The binder, a nanobody, covers a patch of strands and neighboring helices on a stress-response A/B barrel domain-containing protein from Acidobacteriota. This surface mixes aromatic and aliphatic side chains with acidic and basic ones.

Target sequence: MAVIMRLVQQFEHSKREEFIALEKQFAALEHRGILPRGERLIPISSRDPGNTLIWQASFKDLCAAQAALKLFETNPEHTELAHKQKHFFKDAWIEFYEVLEC

Starting nanobody: QVQLQESGGGLVQAGGSLRLSCAASGFLFEAARLGWYRQAPGKEREFVAAINFIGLTRYADSVKGRFTISRDNAKNTVYLQMNSLKPEDTAVYYCAASLSSSSGTFDYWGQGTQVTVSS

In silico complex, binder last:
């Protein structure tokens, strides 16, 4: 069952540029095949406030999504960037969605 | 199904330290927001500390600088390190978890562990 994982990331308003600069470095790791590839979404019209950046990716099942979470915790290139980015967060959480086939 | 089990409570003298542990099962721990609450006799349950999935922490003003929340995703365990304990810290301490990221509330609660701080 295909699963969408969404990382909902709220950054401090004054740290938008710093937060996005680090997201580009995370994206570089994804393009090198080190991390799962995802999309980065910024609100245009949503319930999320303007200081939100969503990273989302599709996985073949929940187990694959859990493996990605483990990789985020254990991969040293990811953890180095995550440590730098932590200073710019206001809050963050994860959402999982099952893809409804129509 | 979802289980939260606190341990590490007990009797300690003022100025002492305790470390509480909460072992969790039955949910995707690494995605959860985790927290500690406490309830003293005759008082409402009050917020102590919370930690989100990326390790951002929040504390009640009354414990800031003395208590530290942490999580170990490999062990499915959340901790509360309590230093410089005071008699007013005496309470039943509860572990809490939420997978409902947008609500800001906790859905699952442990049975609690007693912490008693004597003068």
């Amino acid at each position: 069952m295909a699963v969408i994982m969404r990382l909902v990331q709220q950054f401090e308003h004054s740290k938008r540029e710093e937060f996005i600069a680090l997201e580009k470095q995370f994206a570089a790791l994804e393009h090198r095949g080190i991390l799962p590839r995802g999309e980065r979404l910024i609100p245009i019209s949503s319930r999320d406030p303007g200081n939100t950046l969503i990273w989302q990716a599709s996985f073949k099942d929940l187990c694959a999504a859990q493996a990605a979470l483990k990789l985020f915790e254990t991969n040293p290139e990811h953890t180095e960037l995550a440590h730098k980015q932590k200073h710019f967060f206001k809050d963050a959480w994860i959402e999982f969605y099952e893809v409804l086939e129509c | 199904q979802v289980q939260l089990q606190e341990s590490g409570g007990g009797l300690v003298q003022a100025g002492g330290s305790l470390r509480l542990s909460c072992a969790a099962s039955g949910f995707l721990f690494e995605a959860a927001r985790l927290g500690w609450y406490r309830q003293a006799p005759g008082k409402e349950r009050e917020f102590v500390a919370a930690i989100n999935f990326i390790g951002l922490t929040r504390y009640a003003d009354s414990v800031k600088g003395r208590f530290t929340i942490s999580r170990d995703n490999a062990k499915n365990t959340v901790y509360l390190q309590m230093n410089s304990l005071k008699p007013e810290d005496t309470a039943v301490y509860y572990c809490a978890a939420s997978l409902s990221s947008s609500s800001g509330t906790f859905d699952y609660w442990g049975q609690g562990t007693q912490v008693t701080v004597s003068s």

All structures and binding outcomes here are computed, and none is measured. Numbering runs sequentially along each chain and follows no antibody scheme. Each variant is built on and compared with the template, the best design so far, initially the starting nanobody.

## N52->D, G55->W and S101->F

In CDR2, binder N52 hydrogen-bonds to target D91 and the A92 backbone, while G55 grazes target K86. In CDR3, S101 grazes target W93 and E95. What do these substitutions do together?

The variant is predicted to bind more weakly. W55 meets target E73 and the K86 backbone, and F101 meets target I94, E95 and W93. However, D52 loses the asparagine's hydrogen bonds and puts negative charge beside target D91. This may outweigh the gains, though no substitution is isolated.

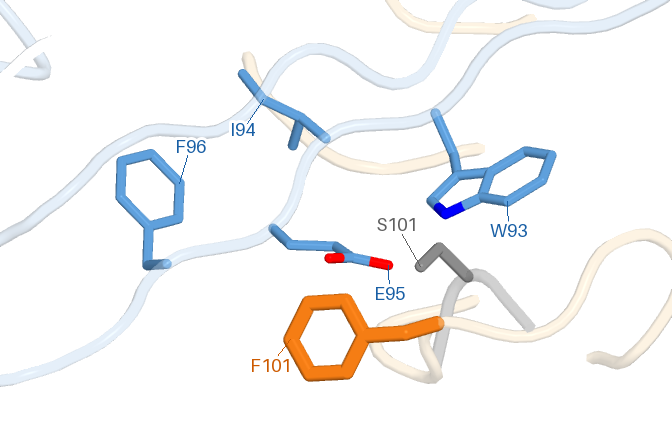
S101->F near target W93, I94, E95 and F96, with the old side chain gray, the new one orange and target residues blue. Only one of the repeated predictions is pictured each time, with dashes for its possible hydrogen bonds; some don't hold up in repeat predictions, and the text doesn't count them.

## N52->K

How does lysine fare in place of the asparagine that bonds to target D91 and A92?

It is expected to reduce affinity sharply, and the complex cannot be modelled reliably. Although its charge complements D91, lysine probably cannot reproduce the shorter amide's hydrogen-bond geometry.

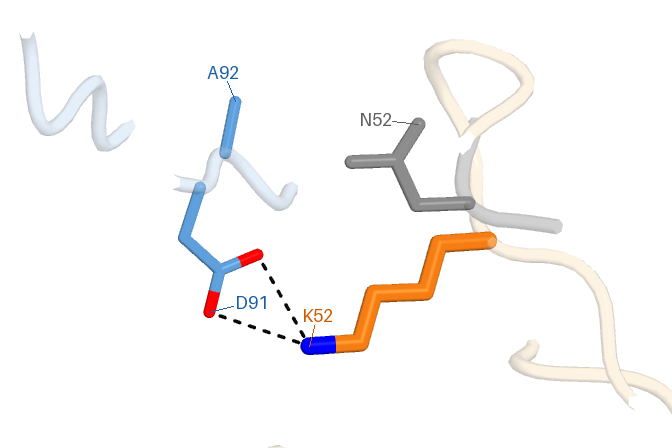
N52->K beside target D91 and A92.

## L28->Q

Binder L28, in CDR1, rests against target Q66 and F96. What happens with glutamine?

Weaker binding is predicted. Q28 still touches target Q66 but loses F96, suggesting that a polar amide is a poorer partner for that ring.

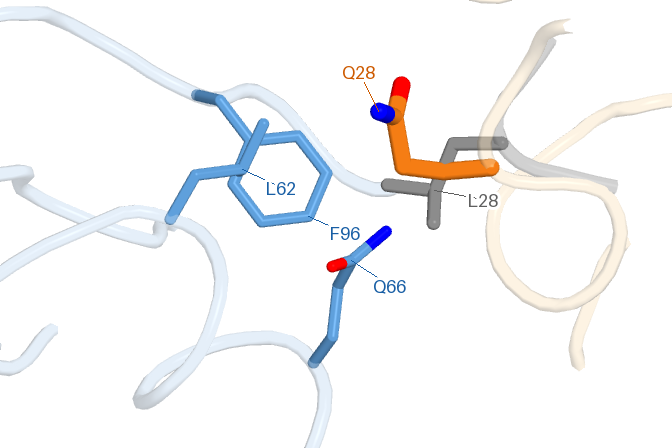
L28->Q with target L62, Q66 and F96.

## L28->T, S102->P and F106->Y

Binder L28 touches target Q66 and F96, whereas S102 and F106 in CDR3 have no consistent partner. What follows from changing them together?

Predicted affinity is about the same, so the template stays. T28 keeps both contacts and hydrogen-bonds to target Q66, P102 meets target W93, and Y106 remains unengaged. Binder E30 also gains a salt bridge to target K70. Added contacts evidently need not bring a net benefit.

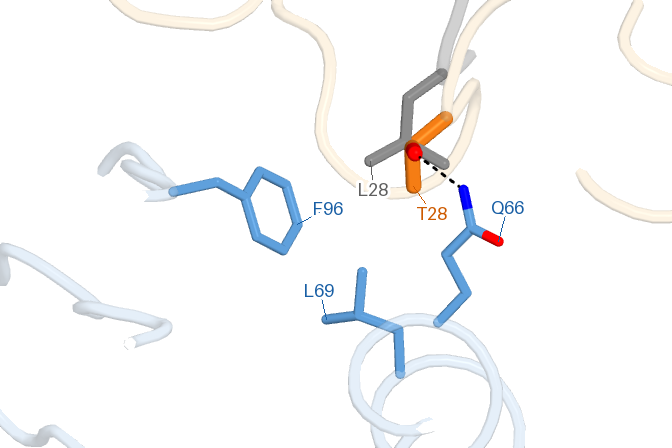
L28->T with target Q66, L69 and F96.

## L28->Y

What if an aromatic ring replaces the leucine lying against target Q66 and F96?

The substitution is expected to hurt, and no dependable binding arrangement emerges. Tyrosine may be too bulky for this spot.

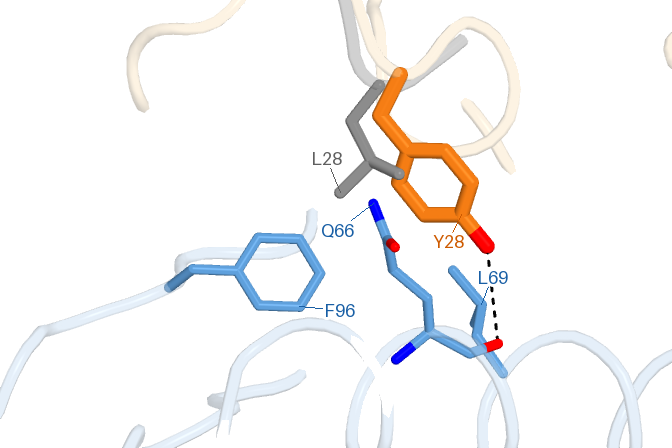
L28->Y near target Q66, L69 and F96.

## N52->H

Binder N52 hydrogen-bonds to target D91 and A92. How does histidine, also a donor and acceptor, compare?

It is predicted to bind far more weakly, with no reliable placement on the target. Taken with lysine, this suggests that the site depends on asparagine's size and shape.

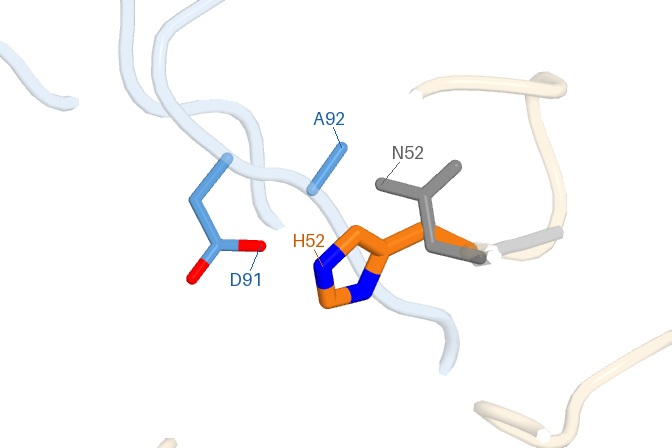
N52->H beside target D91 and A92.

## S101->T

Binder S101 only brushes target W93 and E95. What does an extra methyl group do?

Little change in affinity is expected, and serine stays. T101 has no lasting contact, although binder E30 now bonds to target Q66. The position seems peripheral enough to tolerate a small change.

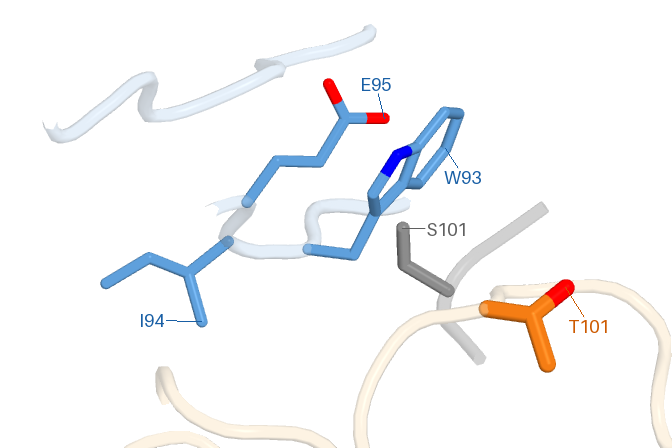
S101->T near target W93, I94 and E95.

## R33->H

In CDR1, binder R33 forms a salt bridge with target D91. What is the effect of histidine?

It is expected to reduce affinity. The bridge disappears, and H33 merely skims target A92 and W93. Shorter and mostly uncharged, histidine probably cannot engage D91 from here.

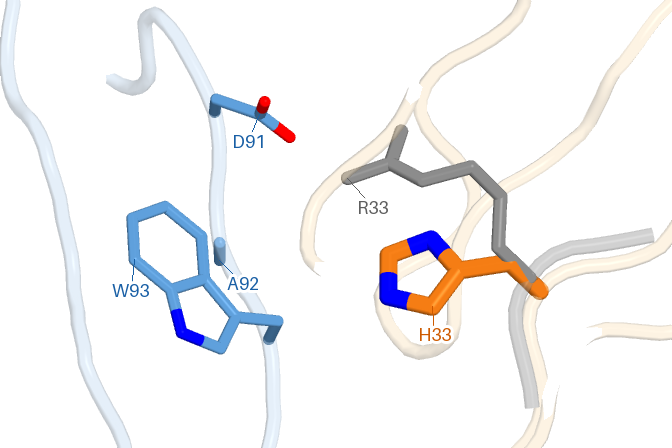
R33->H with target D91, A92 and W93.

## F53->M, L56->F and S101->A

In CDR2, binder F53 lies against target L7, A92, W93 and I94, and binder L56 against target K86, F89 and D91. Binder S101 grazes target W93 and E95. How does this combination fare?

Much weaker binding is predicted, and the model cannot place the nanobody with confidence. Losing the ring at 53 or crowding at 56 could be responsible, but the effects cannot be separated.

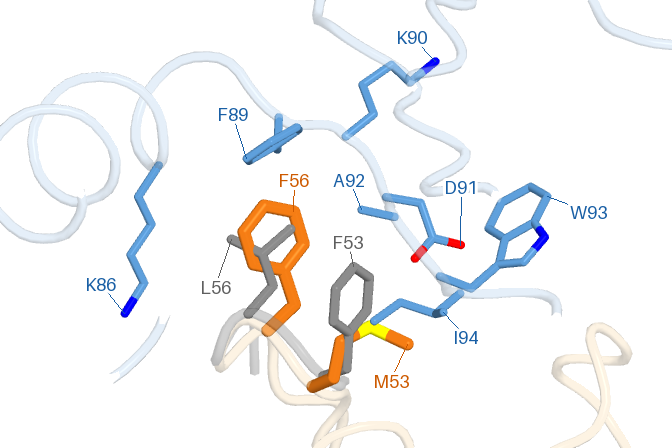
L56->F and F53->M with target K86, F89, D91, A92, W93 and I94.

## G55->R

Binder G55 makes only glancing contact with target K86. What happens when it acquires a long, charged side chain?

The variant is predicted to bind more tightly and becomes the template. R55 forms a salt bridge with target E73 and a backbone hydrogen bond to target K86, while the binder's framework residue N73 gains a hydrogen bond to target E73. Pairing with this acidic helix residue likely explains the gain.

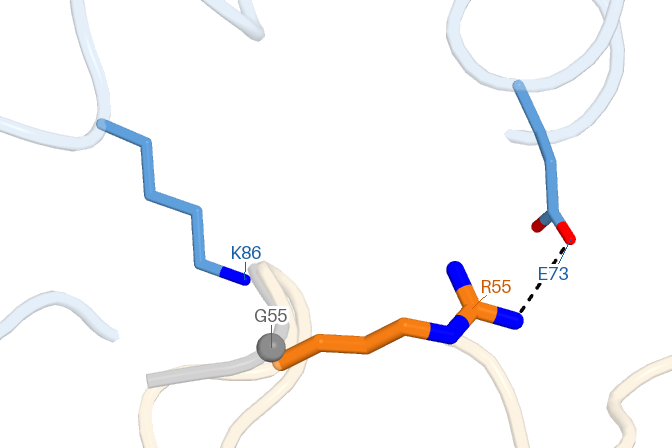
G55->R with target E73 and K86.

## L28->T

Binder L28 still touches target Q66 and F96. What does threonine do by itself on this template?

It is expected to make no real difference, so leucine stays. T28 retains both contacts and hydrogen-bonds to target Q66, while binder R33 loses its bridge to target D91. Threonine's methyl group may preserve the F96 contact that glutamine loses.

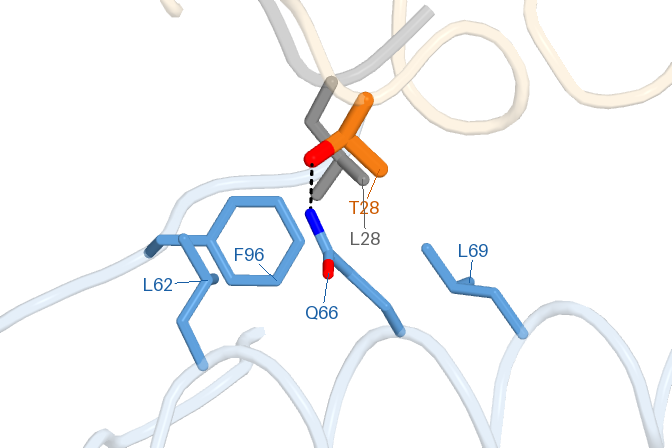
L28->T among target L62, Q66, L69 and F96.

## L56->D

Binder L56 sits against target K86, F89 and D91. How does an acid suit these neighbors?

It is expected to hurt badly, and no trustworthy complex results. Despite the nearby lysine, aspartate probably sacrifices nonpolar contact with target F89 and is repelled by D91.

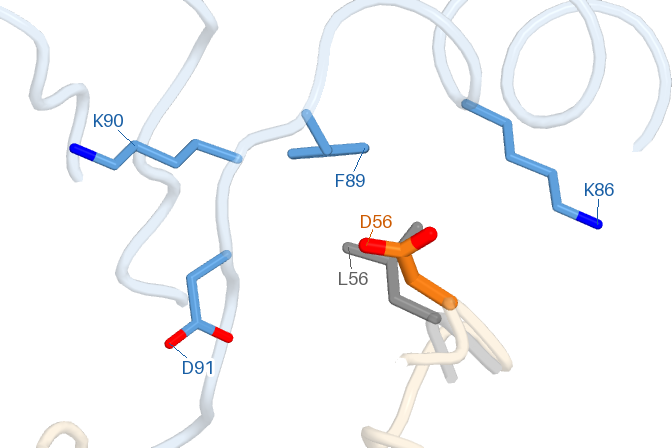
L56->D near target K86, F89, K90 and D91.

## F53->Y

The ring of binder F53 covers target L7, A92, W93 and I94. What comes of adding a hydroxyl?

The substitution is expected to enhance affinity and is carried forward. Y53 touches the same residues, so the contacts do not explain the improvement.

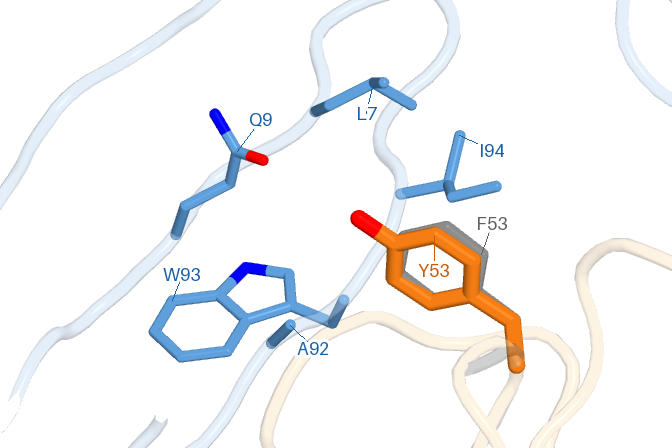
F53->Y with target L7, Q9, A92, W93 and I94.

## R33->Y, S100->G and S102->P

In the current template, binder R33 and CDR3 residue S100 lack stable contacts, while binder S102 leans on target W93. What is the joint effect of replacing them?

Together the substitutions are expected to help, and all enter the template. Y33 lies against target D91 and hydrogen-bonds to it, G100 brushes target W93 and I94, and P102 has no consistent contact. Renewed engagement of D91 is a plausible cause, but glycine and proline may also reshape CDR3, so no single substitution can take the credit.

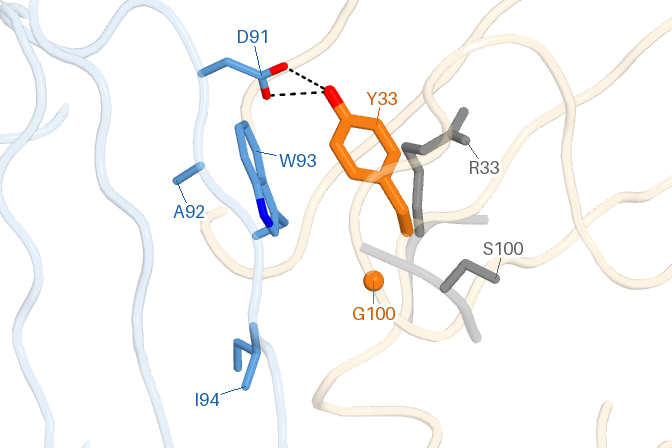
R33->Y and S100->G with target D91, A92, W93 and I94.

## S98->A

Binder S98, in CDR3, has no regular partner on the target. Does removing its hydroxyl matter?

Predicted binding is essentially unchanged, and the template stands. A98 is equally unengaged, which probably explains the indifference.

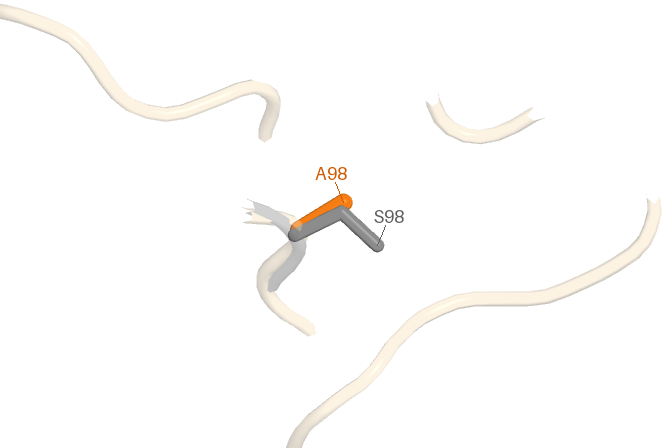
S98->A, with no target residue close enough to be drawn.

## A31->Y

In CDR1, binder A31 touches target I94 and F96. How does tyrosine fare against this nonpolar pair?

The variant is predicted to bind much more weakly. Y31 keeps target I94 but trades F96 for L69. Binder E30 loses its bond to target Q66 and approaches the like-charged target E73. Binder Y53 loses target L7, and binder R55 loses its salt bridge. The large ring probably pushes the surrounding interface out of alignment.

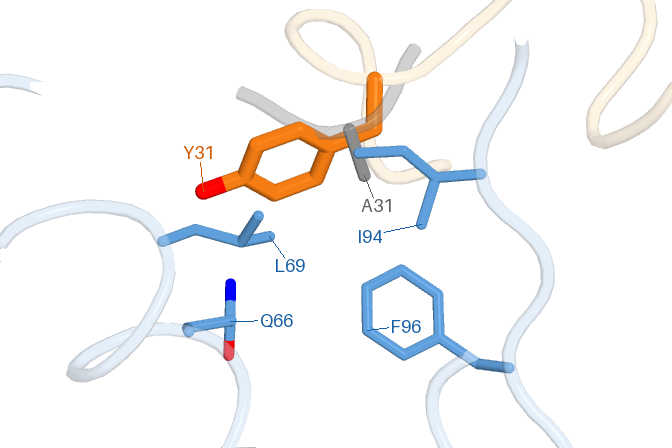
A31->Y among target Q66, L69, I94 and F96.

## What the predictions favor

The best design carries R33->Y, F53->Y, G55->R, S100->G and S102->P. It is predicted to bind far more tightly than the starting nanobody, and its interface is modelled with confidence.

Final sequence: QVQLQESGGGLVQAGGSLRLSCAASGFLFEAAYLGWYRQAPGKEREFVAAINYIRLTRYADSVKGRFTISRDNAKNTVYLQMNSLKPEDTAVYYCAASLGSPSGTFDYWGQGTQVTVSS

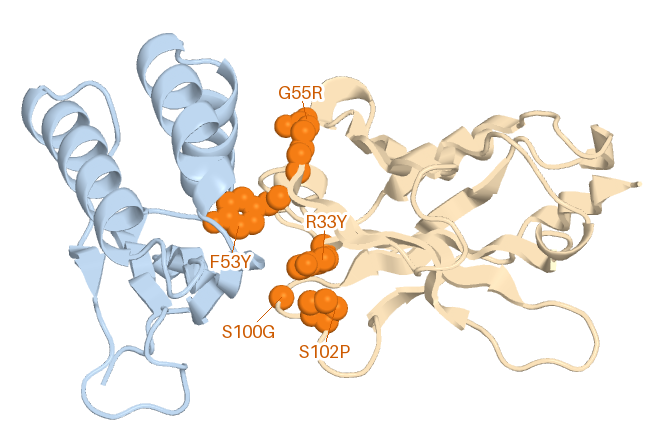
The whole final complex, with the target pale blue, the binder pale orange and side chains that differ from the start as orange spheres.

CDR2 carries much of the modelled interface. The predictions favor asparagine at 52 for target D91 and the A92 backbone, tyrosine at 53 over target L7, W93 and I94, and arginine at 55 opposite target E73. Binder L56 and the unvaried I54 provide nonpolar cover for target F89, and binder R58, also unvaried, forms a salt bridge with target D91.

In CDR1, they favor leucine or threonine at 28 beside target F96, a small residue at 31, and a side chain at 33 that can reach target D91. Tyrosine serves there, though it is supported only alongside G100 and P102 in CDR3, a loop with little direct contact.

The predictions argue against acids at binder positions 52 and 56 near target D91, lysine or histidine at 52, histidine at 33, glutamine at 28, and bulky rings at 28 or 31.